Mutating a minibinder against a DUF892 family protein

The target was a DUF892 family protein from Acidobacteriota, possibly a single domain of it: MKWLSEDFKNLREMFVFELRMMLSAEEQLVRALPNLEVRATNEDLRNAIRSHLLETEGHVRRLEQILKEQKDVDPAITSIGPEKCKVMAALATETDEMITDARDAWVRDAGLIMDAQRVEHYEIASYGTLRQWARVLGMHGAADLLDKTLQEEVNADRLLTSIAEQVNPTAKVA

The starting design was a 64-residue minibinder: SEELVEELEELIEEFAREFRDDPDKIYAAKRIFQYVLNDPDFGEEELESFKETLEDAIEEARRS

In silico complex, binder last:
């Protein structure tokens, strides 16, 4: 747990650390989404995964923009940040294991939705926090960008719930 | 395959024409294409998935 020894002097340092955490998380997700789409069977789920890929790269770009603005103000701040988001890596590993264990395609789709929604809720909690910290820190442009990403994640989660309403009953009778 | 990569290059140009008023979306598509080309873990199925992503986005835009 490398980052447990990190010494945050103030909220801004924690803000930058968590921005870099989320940048890693989103980059990992961009790389995972094409494979997840290949493994999904339900067409609405496949469409949702394909649609989310372009949104997710947009999230990466917004984070990069906010981080660049922080570096422009204080170049030393970029030394703060995790090497890799371990939460997203763990979620990806769990998803891969579930895909391997689920023999039935409909059961597998139900599990994929569960893990996808776990990812979305991690992001919703994280971006909600980051948006509020940006507001408190007076970084209104950053707050607006983080809000846009948060709304996209909320919408993705709602879509997944709608798809689950079709998939889960079918997975029951499989 | 080199043929699928050429198809993707053409499709990205079509995507860029379709979304010319949204440069962020064009940038996203081009950056994902570089990930897909350069990641050894991406096979033909992942390339096809990305192709379908672009086709879906173009089709949706034309319906609006």
């Amino acid at each position: 747990m490398k980052w447990l020894s990190e010494d945050f002097k103030n909220l801004r340092e924690m803000f930058v650390f968590e921005l870099r955490m989320m940048l890693s998380a989103e980059e990992q997700l961009v790389r995972a989404l094409p494979n997840l789409e290949v493994r999904a069977t339900n067409e609405d789920l496949r469409n949702a995964i394909r649609s989310h890929l372009l949104e997710t790269e947009g999230h990466v770009r917004r984070l990069e923009q906010i981080l660049k603005e922080q570096k422009d103000v204080d170049p030393a701040i970029t030394s703060i940040g995790p090497e890799k988001c371990k939460v997203m890596a763990a979620l990806a590993t769990e998803t891969d294991e579930m895909i391997t264990d689920a023999r039935d395609a409909w059961v597998r789709d139900a599990g994929l939705i569960m893990d996808a929604q776990r990812v979305e809720h991690y992001e919703i909690a994280s971006y909600g926090t980051l948006r509020q910290w940006a507001r408190v820190l007076g970084m209104h442009g950053a707050a607006d960008l983080l809000d846009k990403t948060l709304q996209e994640e909320v919408n993705a989660d709602r879509l997944l719930t709608s798809i689950a309403e079709q998939v889960n009953p079918t997975a029951k009778v499989a | 395959s080199e043929e699928l990569v050429e198809e993707l290059e053409e499709l990205i140009e079509e995507f860029a024409r379709e979304f010319r008023d949204d440069p962020d979306k064009i940038y996203a598509a081009k950056r994902i294409f570089q990930y897909v080309l350069n990641d050894p873990d991406f096979g033909e199925e992942e390339l096809e998935s990305f192709k379908e992503t672009l086709e879906d986005a173009i089709e949706e835009a034309r319906r609006s």

The site lay on the target's helices, where nonpolar V30, P34, V38, L53 and L54 sat among charged R31, E37, R50, E57, R61 and E64. The binder met it mainly through helix 2, helix 3 and the loop between them. Every structure and binding outcome described here was computed, and none was measured. Each design was made from the best one so far, called the parent, and compared with it.

1. Predicted affinity for the A57->E variant of the starting design fell sharply. Binder A57, in helix 3, had only grazed target L54, and with glutamate there the complex could not be modelled with confidence. A longer, charged side chain was probably hard to accommodate beside that leucine.

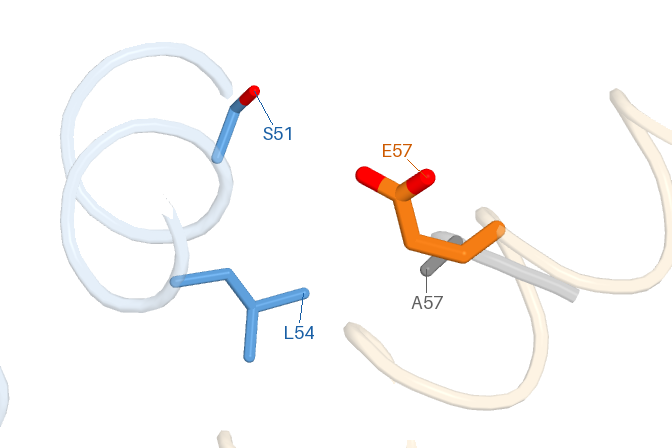
The A57->E mutation, with the old side chain in gray, the new one in orange, and target S51 and L54 in blue. These views use one predicted model apiece and draw its polar contacts as dashes; the text counts only contacts that most of the models share.

2. I32->V was likely a major setback. From helix 2, binder I32 had rested against target L53, L54 and E57, whereas the valine variant had no reliable placement. Valine is shorter by just one carbon, which suggested that this largely nonpolar patch needed the full reach of isoleucine.

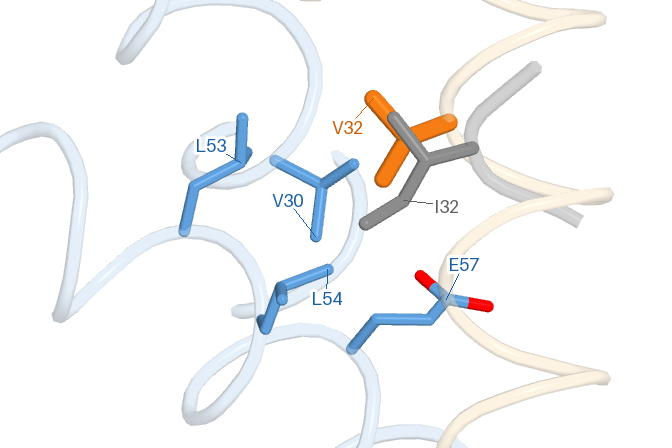
I32->V beside target V30, L53, L54 and E57.

3. Under E46->Y, the modelled interface became much weaker. Binder E46 in helix 3 had lain against target P34 and N35, hydrogen bonding to the latter. No convincing complex emerged with tyrosine, whose bulky ring may have fitted poorly where a flexible side chain had been.

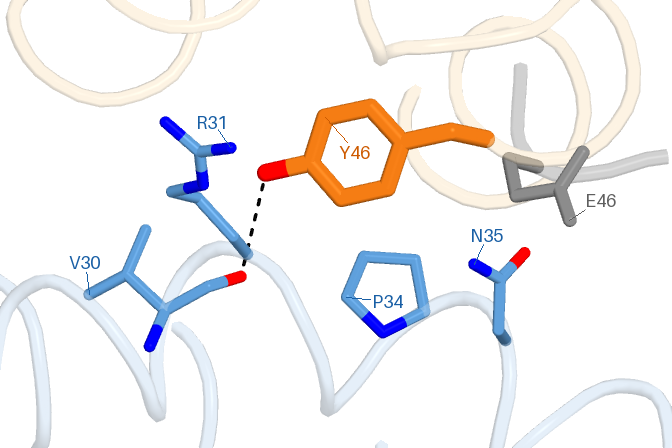
E46->Y with target V30, R31, P34 and N35.

4. Predicted affinity for the P23->V variant went down, and its position on the target became uncertain. Binder P23 had made no lasting target contact, so contacts did not explain the loss. Proline restricts the backbone and may have helped shape the start of helix 2.

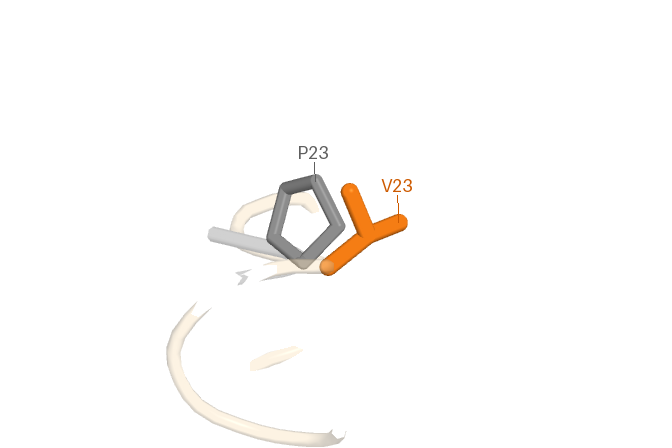
P23->V, with no target residue near enough to draw.

5. A28->R/R31->N/Y35->R/D39->Y was likely a large step backward. In the parent, binder A28 had touched target E57, binder R31 had formed salt bridges with target E57 and E64, binder Y35 had leaned on target V30, and binder D39 had paired with target R31. The variant could not be placed reliably. Removing complementary charges plausibly hurt, though no single mutation could be blamed.

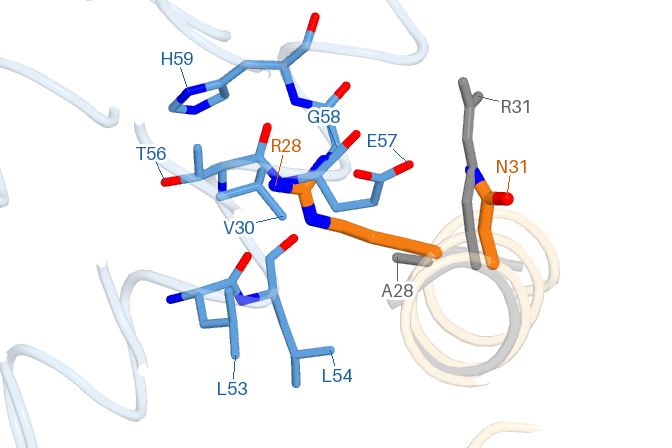
A28->R and R31->N overlaid on the parent's pose, near target V30, L53, L54, E57 and G58.

6. Under S49->G, the predicted interface became far weaker. Binder S49 in helix 3 had sat against target P34 and hydrogen bonded to target E37, and the variant found no clear binding mode. Glycine has no side chain for either job and also tends to loosen helices, so both effects may have contributed.

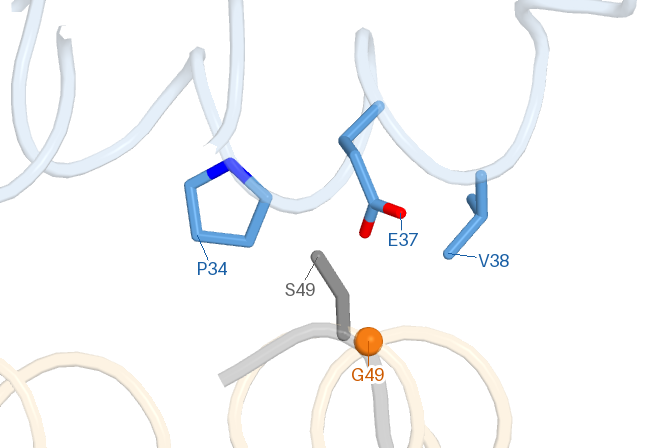
S49->G facing target P34, E37 and V38.

7. Predicted affinity for the Y35->F variant stayed about the same. Binder Y35 had contacted target V30, and phenylalanine kept that contact while also reaching target R31. In this parent, the ring seemed to matter more than its hydroxyl. The mutation was not kept, leaving the starting design as the parent.

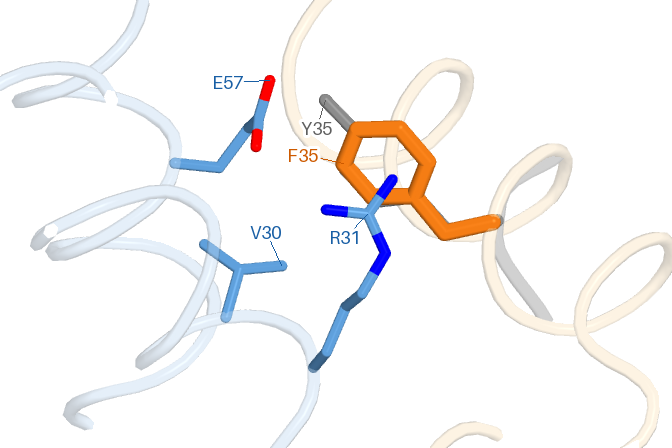
Y35->F next to target V30, R31 and E57.

8. F19->Y was likely an improvement. Neither side chain at this helix 1 position made a steady contact with the target, so the interface offered no direct explanation. The added hydroxyl may have suited the binder's own fold or surface. This design became the parent.

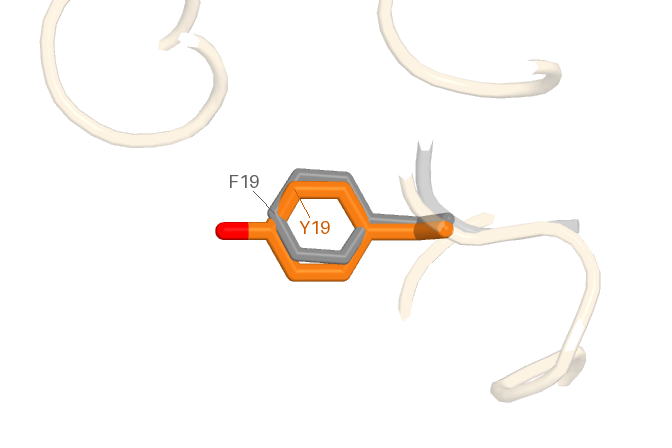
F19->Y, with no target residue within drawing distance.

9. Under I32->F, the modelled interface became weaker. Where isoleucine had met target L53, L54 and E57, phenylalanine met target R31, P34 and N35, and the binder sat differently. Together with the valine result, this suggested that the original patch selected for shape as well as hydrophobicity.

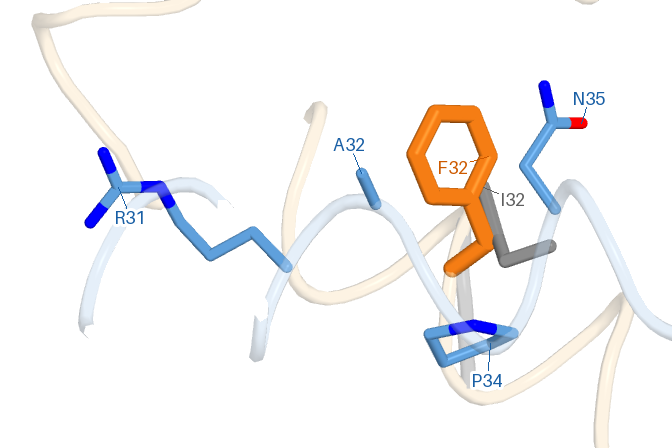
I32->F with target R31, A32, P34 and N35, the parent overlaid on the variant's pose.

10. Predicted affinity for the P23->D/A28->Y/A29->L/Y35->K variant dropped steeply, and no dependable complex was found. Binder P23 had lacked a steady contact, while binder A28 had met target E57, A29 had brushed target L54, and Y35 had met target V30. Enlarging both alanines may have crowded helix 2, and lysine removed an aromatic ring, but these effects could not be separated.

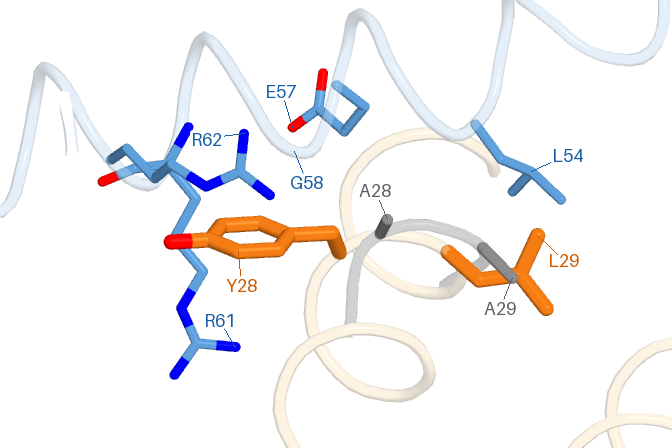
A28->Y and A29->L overlaid on the parent's pose, near target L54, E57, G58, R61 and R62.

11. Y35->R was likely a serious setback. The binder's tyrosine had lain against target V30, and arginine left the binding mode unresolved. Since phenylalanine had been tolerated, a flexible, charged side chain seemed a poor substitute for a ring beside this valine.

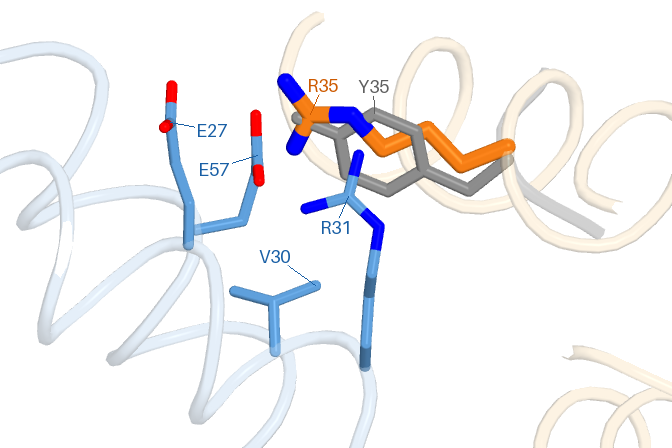
Y35->R overlaid on the parent's pose, with target E27, V30, R31 and E57.

12. Under D56->L, the computed interface became much weaker. Binder D56 in helix 3 had formed a salt bridge with target R50, and the variant had no trustworthy placement. Leucine cannot offset arginine's charge, so that pairing was probably an important anchor.

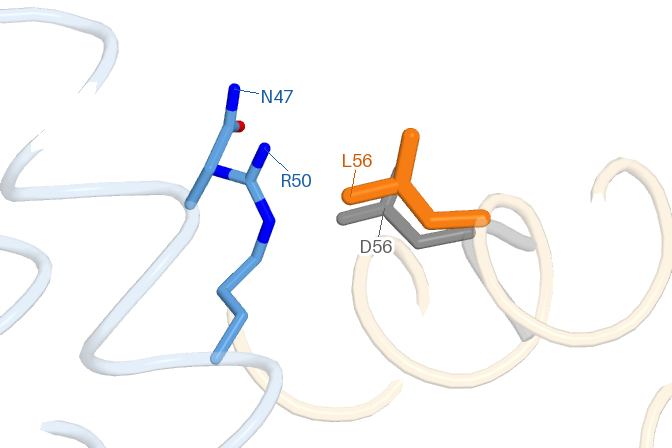
D56->L overlaid on the parent's pose, with target N47 and R50.

13. Predicted affinity for the E52->A variant went up. Binder E52 in helix 3 had formed a salt bridge with target R50 but also lay close to the negative charge of target E37. Alanine still touched R50, and binder Y35 gained a contact with target E57. Relief from repulsion apparently outweighed the lost bridge, perhaps because binder D56 already paired with R50. This design, carrying F19->Y/E52->A, became the parent.

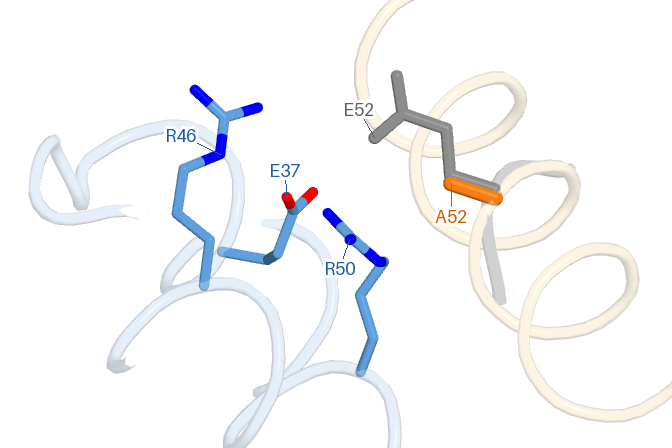
E52->A among target E37, R46 and R50.

14. A57->L was likely a large loss. Alanine had lightly touched target L54, whereas leucine lay against target V38 in a different binding arrangement. With both a charged and a nonpolar replacement faring badly, size seemed the likelier problem at binder position 57.

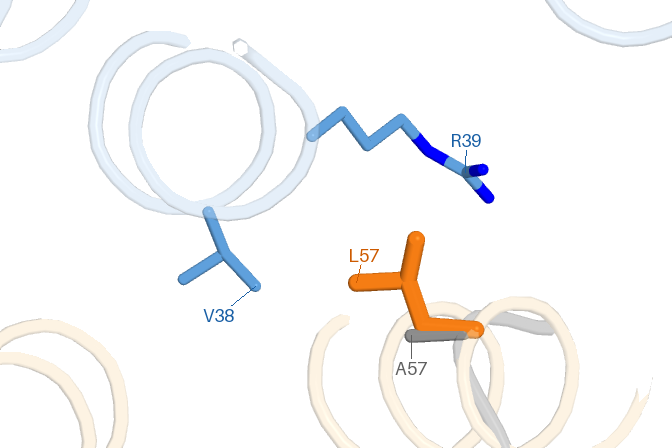
A57->L with target V38 and R39, the parent overlaid on the variant's pose.

15. Under Y35->R, now made in the parent with A52, the predicted interface became far weaker. The ring's contacts with target V30, R31 and E57 gave way to a salt bridge with E57. Elsewhere, binder D41 gained a bridge to target R31, and binder E46 lost its packing against target N35. The new charge pairs apparently could not repay the lost packing.

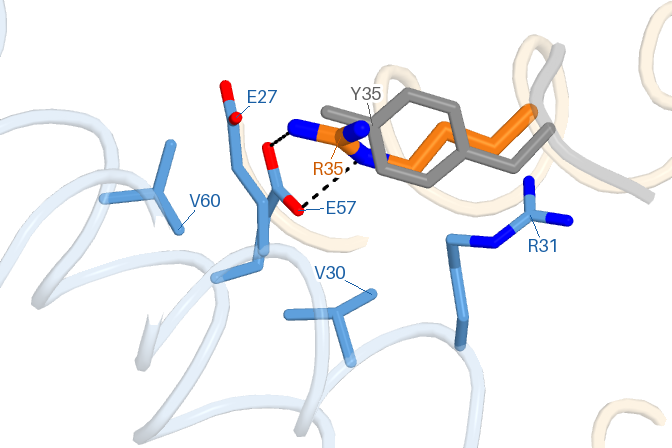
Y35->R among target E27, V30, R31, E57 and V60.

16. Predicted affinity for the E45->T variant went down. Binder E45 in helix 3 had rested on target V38, which threonine scarcely reached. Glutamate's methylene groups can serve as a nonpolar surface, so its length was probably what counted.

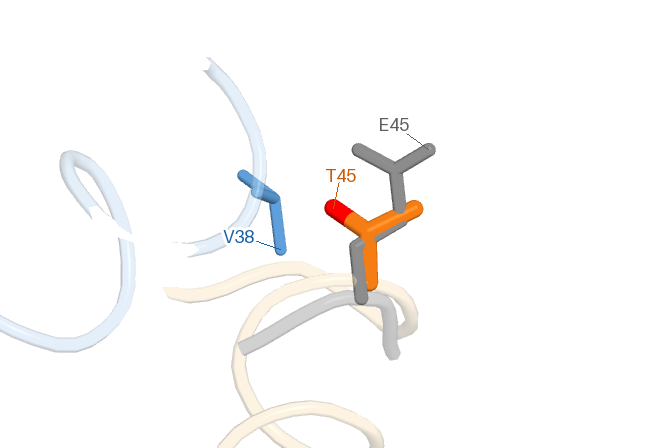
E45->T beside target V38.

17. A28->N was likely a severe setback. Binder A28 had fitted against target E57, and the variant could not be confidently positioned. A larger, polar side chain needs room and hydrogen-bond partners, which asparagine may not have found with the rest of this parent unchanged.

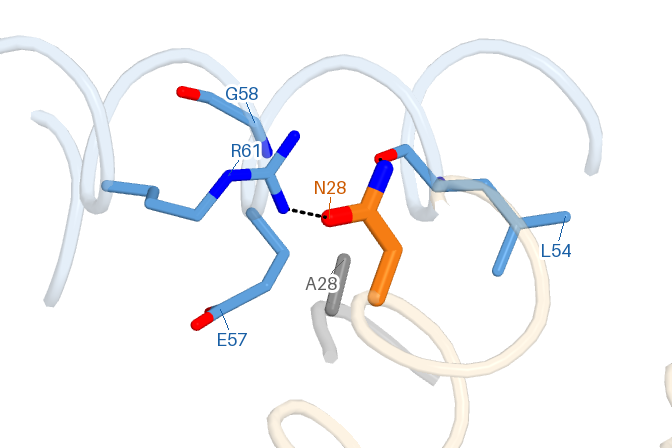
A28->N with target L54, E57, G58 and R61.

18. Under Y27->E, the modelled interface became much weaker. Binder Y27 in helix 2 had lain against target R61. Although glutamate could in principle pair with arginine, it made no lasting target contact, and the binder shifted to another arrangement. In this setting, opposite charge alone seemed unable to replace the ring's contact.

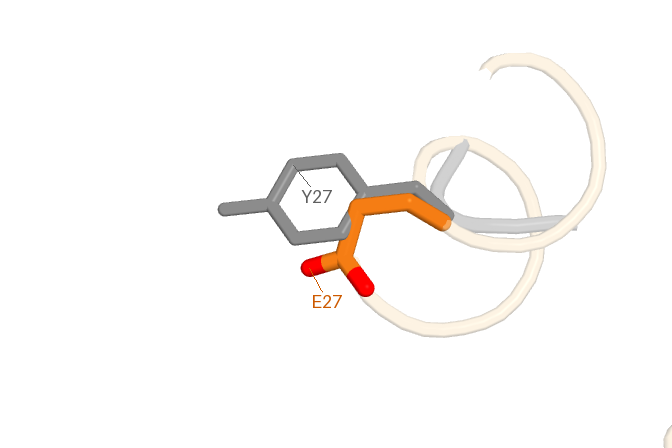
Y27->E, the parent overlaid on the variant's pose, with no target residue near enough to draw.

19. Predicted affinity for the Y27->E/A28->N/E46->A/E60->K variant went up. Binder E27 rested against target R61, as tyrosine had. Binder N28 kept alanine's contact with target E57 and added hydrogen bonds to target R61 and the backbone of target L54. Target R61 also gained a backbone hydrogen bond with binder D24 and a contact with binder R31, despite the arginines' like charges. Binder A46 gave up glutamate's hold on target N35 and only skimmed P34, while binder position 60 had no steady contact before or after. Y27->E and A28->N had each done badly alone in the same parent, so the gain depended on the combination, possibly through the network around R61. All four mutations were kept.

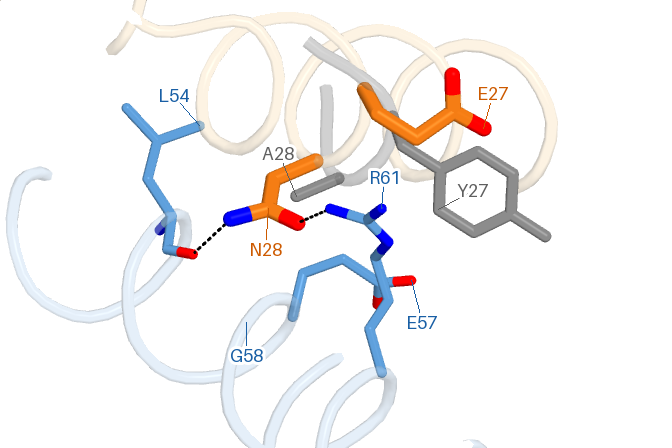
A28->N and Y27->E with target L54, E57, G58 and R61.

The best design carried F19->Y/Y27->E/A28->N/E46->A/E52->A/E60->K. Its interface was modelled with confidence, and it was predicted to bind far better than the starting design.

Its sequence was: SEELVEELEELIEEFAREYRDDPDKIENAKRIFQYVLNDPDFGEEALESFKATLEDAIEKARRS

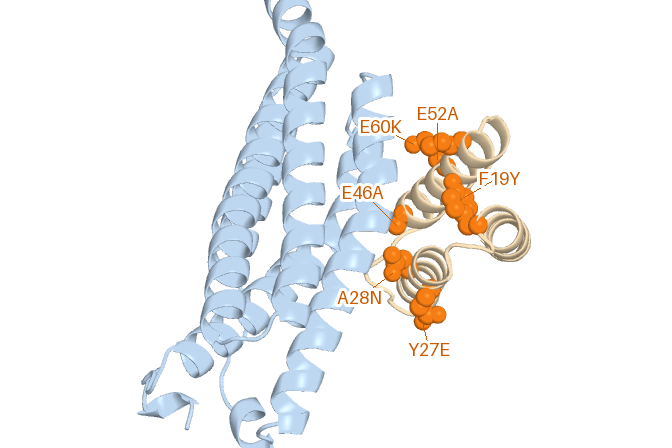
The whole final complex, with the target in pale blue, the binder in pale orange, and side chains that differ from the start as orange spheres.

For this target, the predictions favored closely fitted nonpolar contacts from helix 2: isoleucine at binder position 32 against target L53, L54 and E57, and an aromatic ring at 35 against target V30. Binder F15 and T53 also covered target L54, though neither was varied. Along helix 3, they favored a long side chain at 45 to reach target V38, serine at 49 to hydrogen bond with target E37, alanine over glutamate at 52 near that same acid, and aspartate at 56 to pair with target R50.

Complementary charges completed the modelled interface, with binder D24 facing target R61, binder R31 facing target E57 and E64, and binder D39 and D41 facing target R31. Binder E27 and N28 were favored around target R61 only when introduced together, alongside A46 and K60, and tyrosine was preferred at 19 without any steady target contact. The predictions argued against enlarging binder A57, resizing I32, shortening E45, and placing valine at 23, arginine at 35, tyrosine at 46, glycine at 49 or leucine at 56.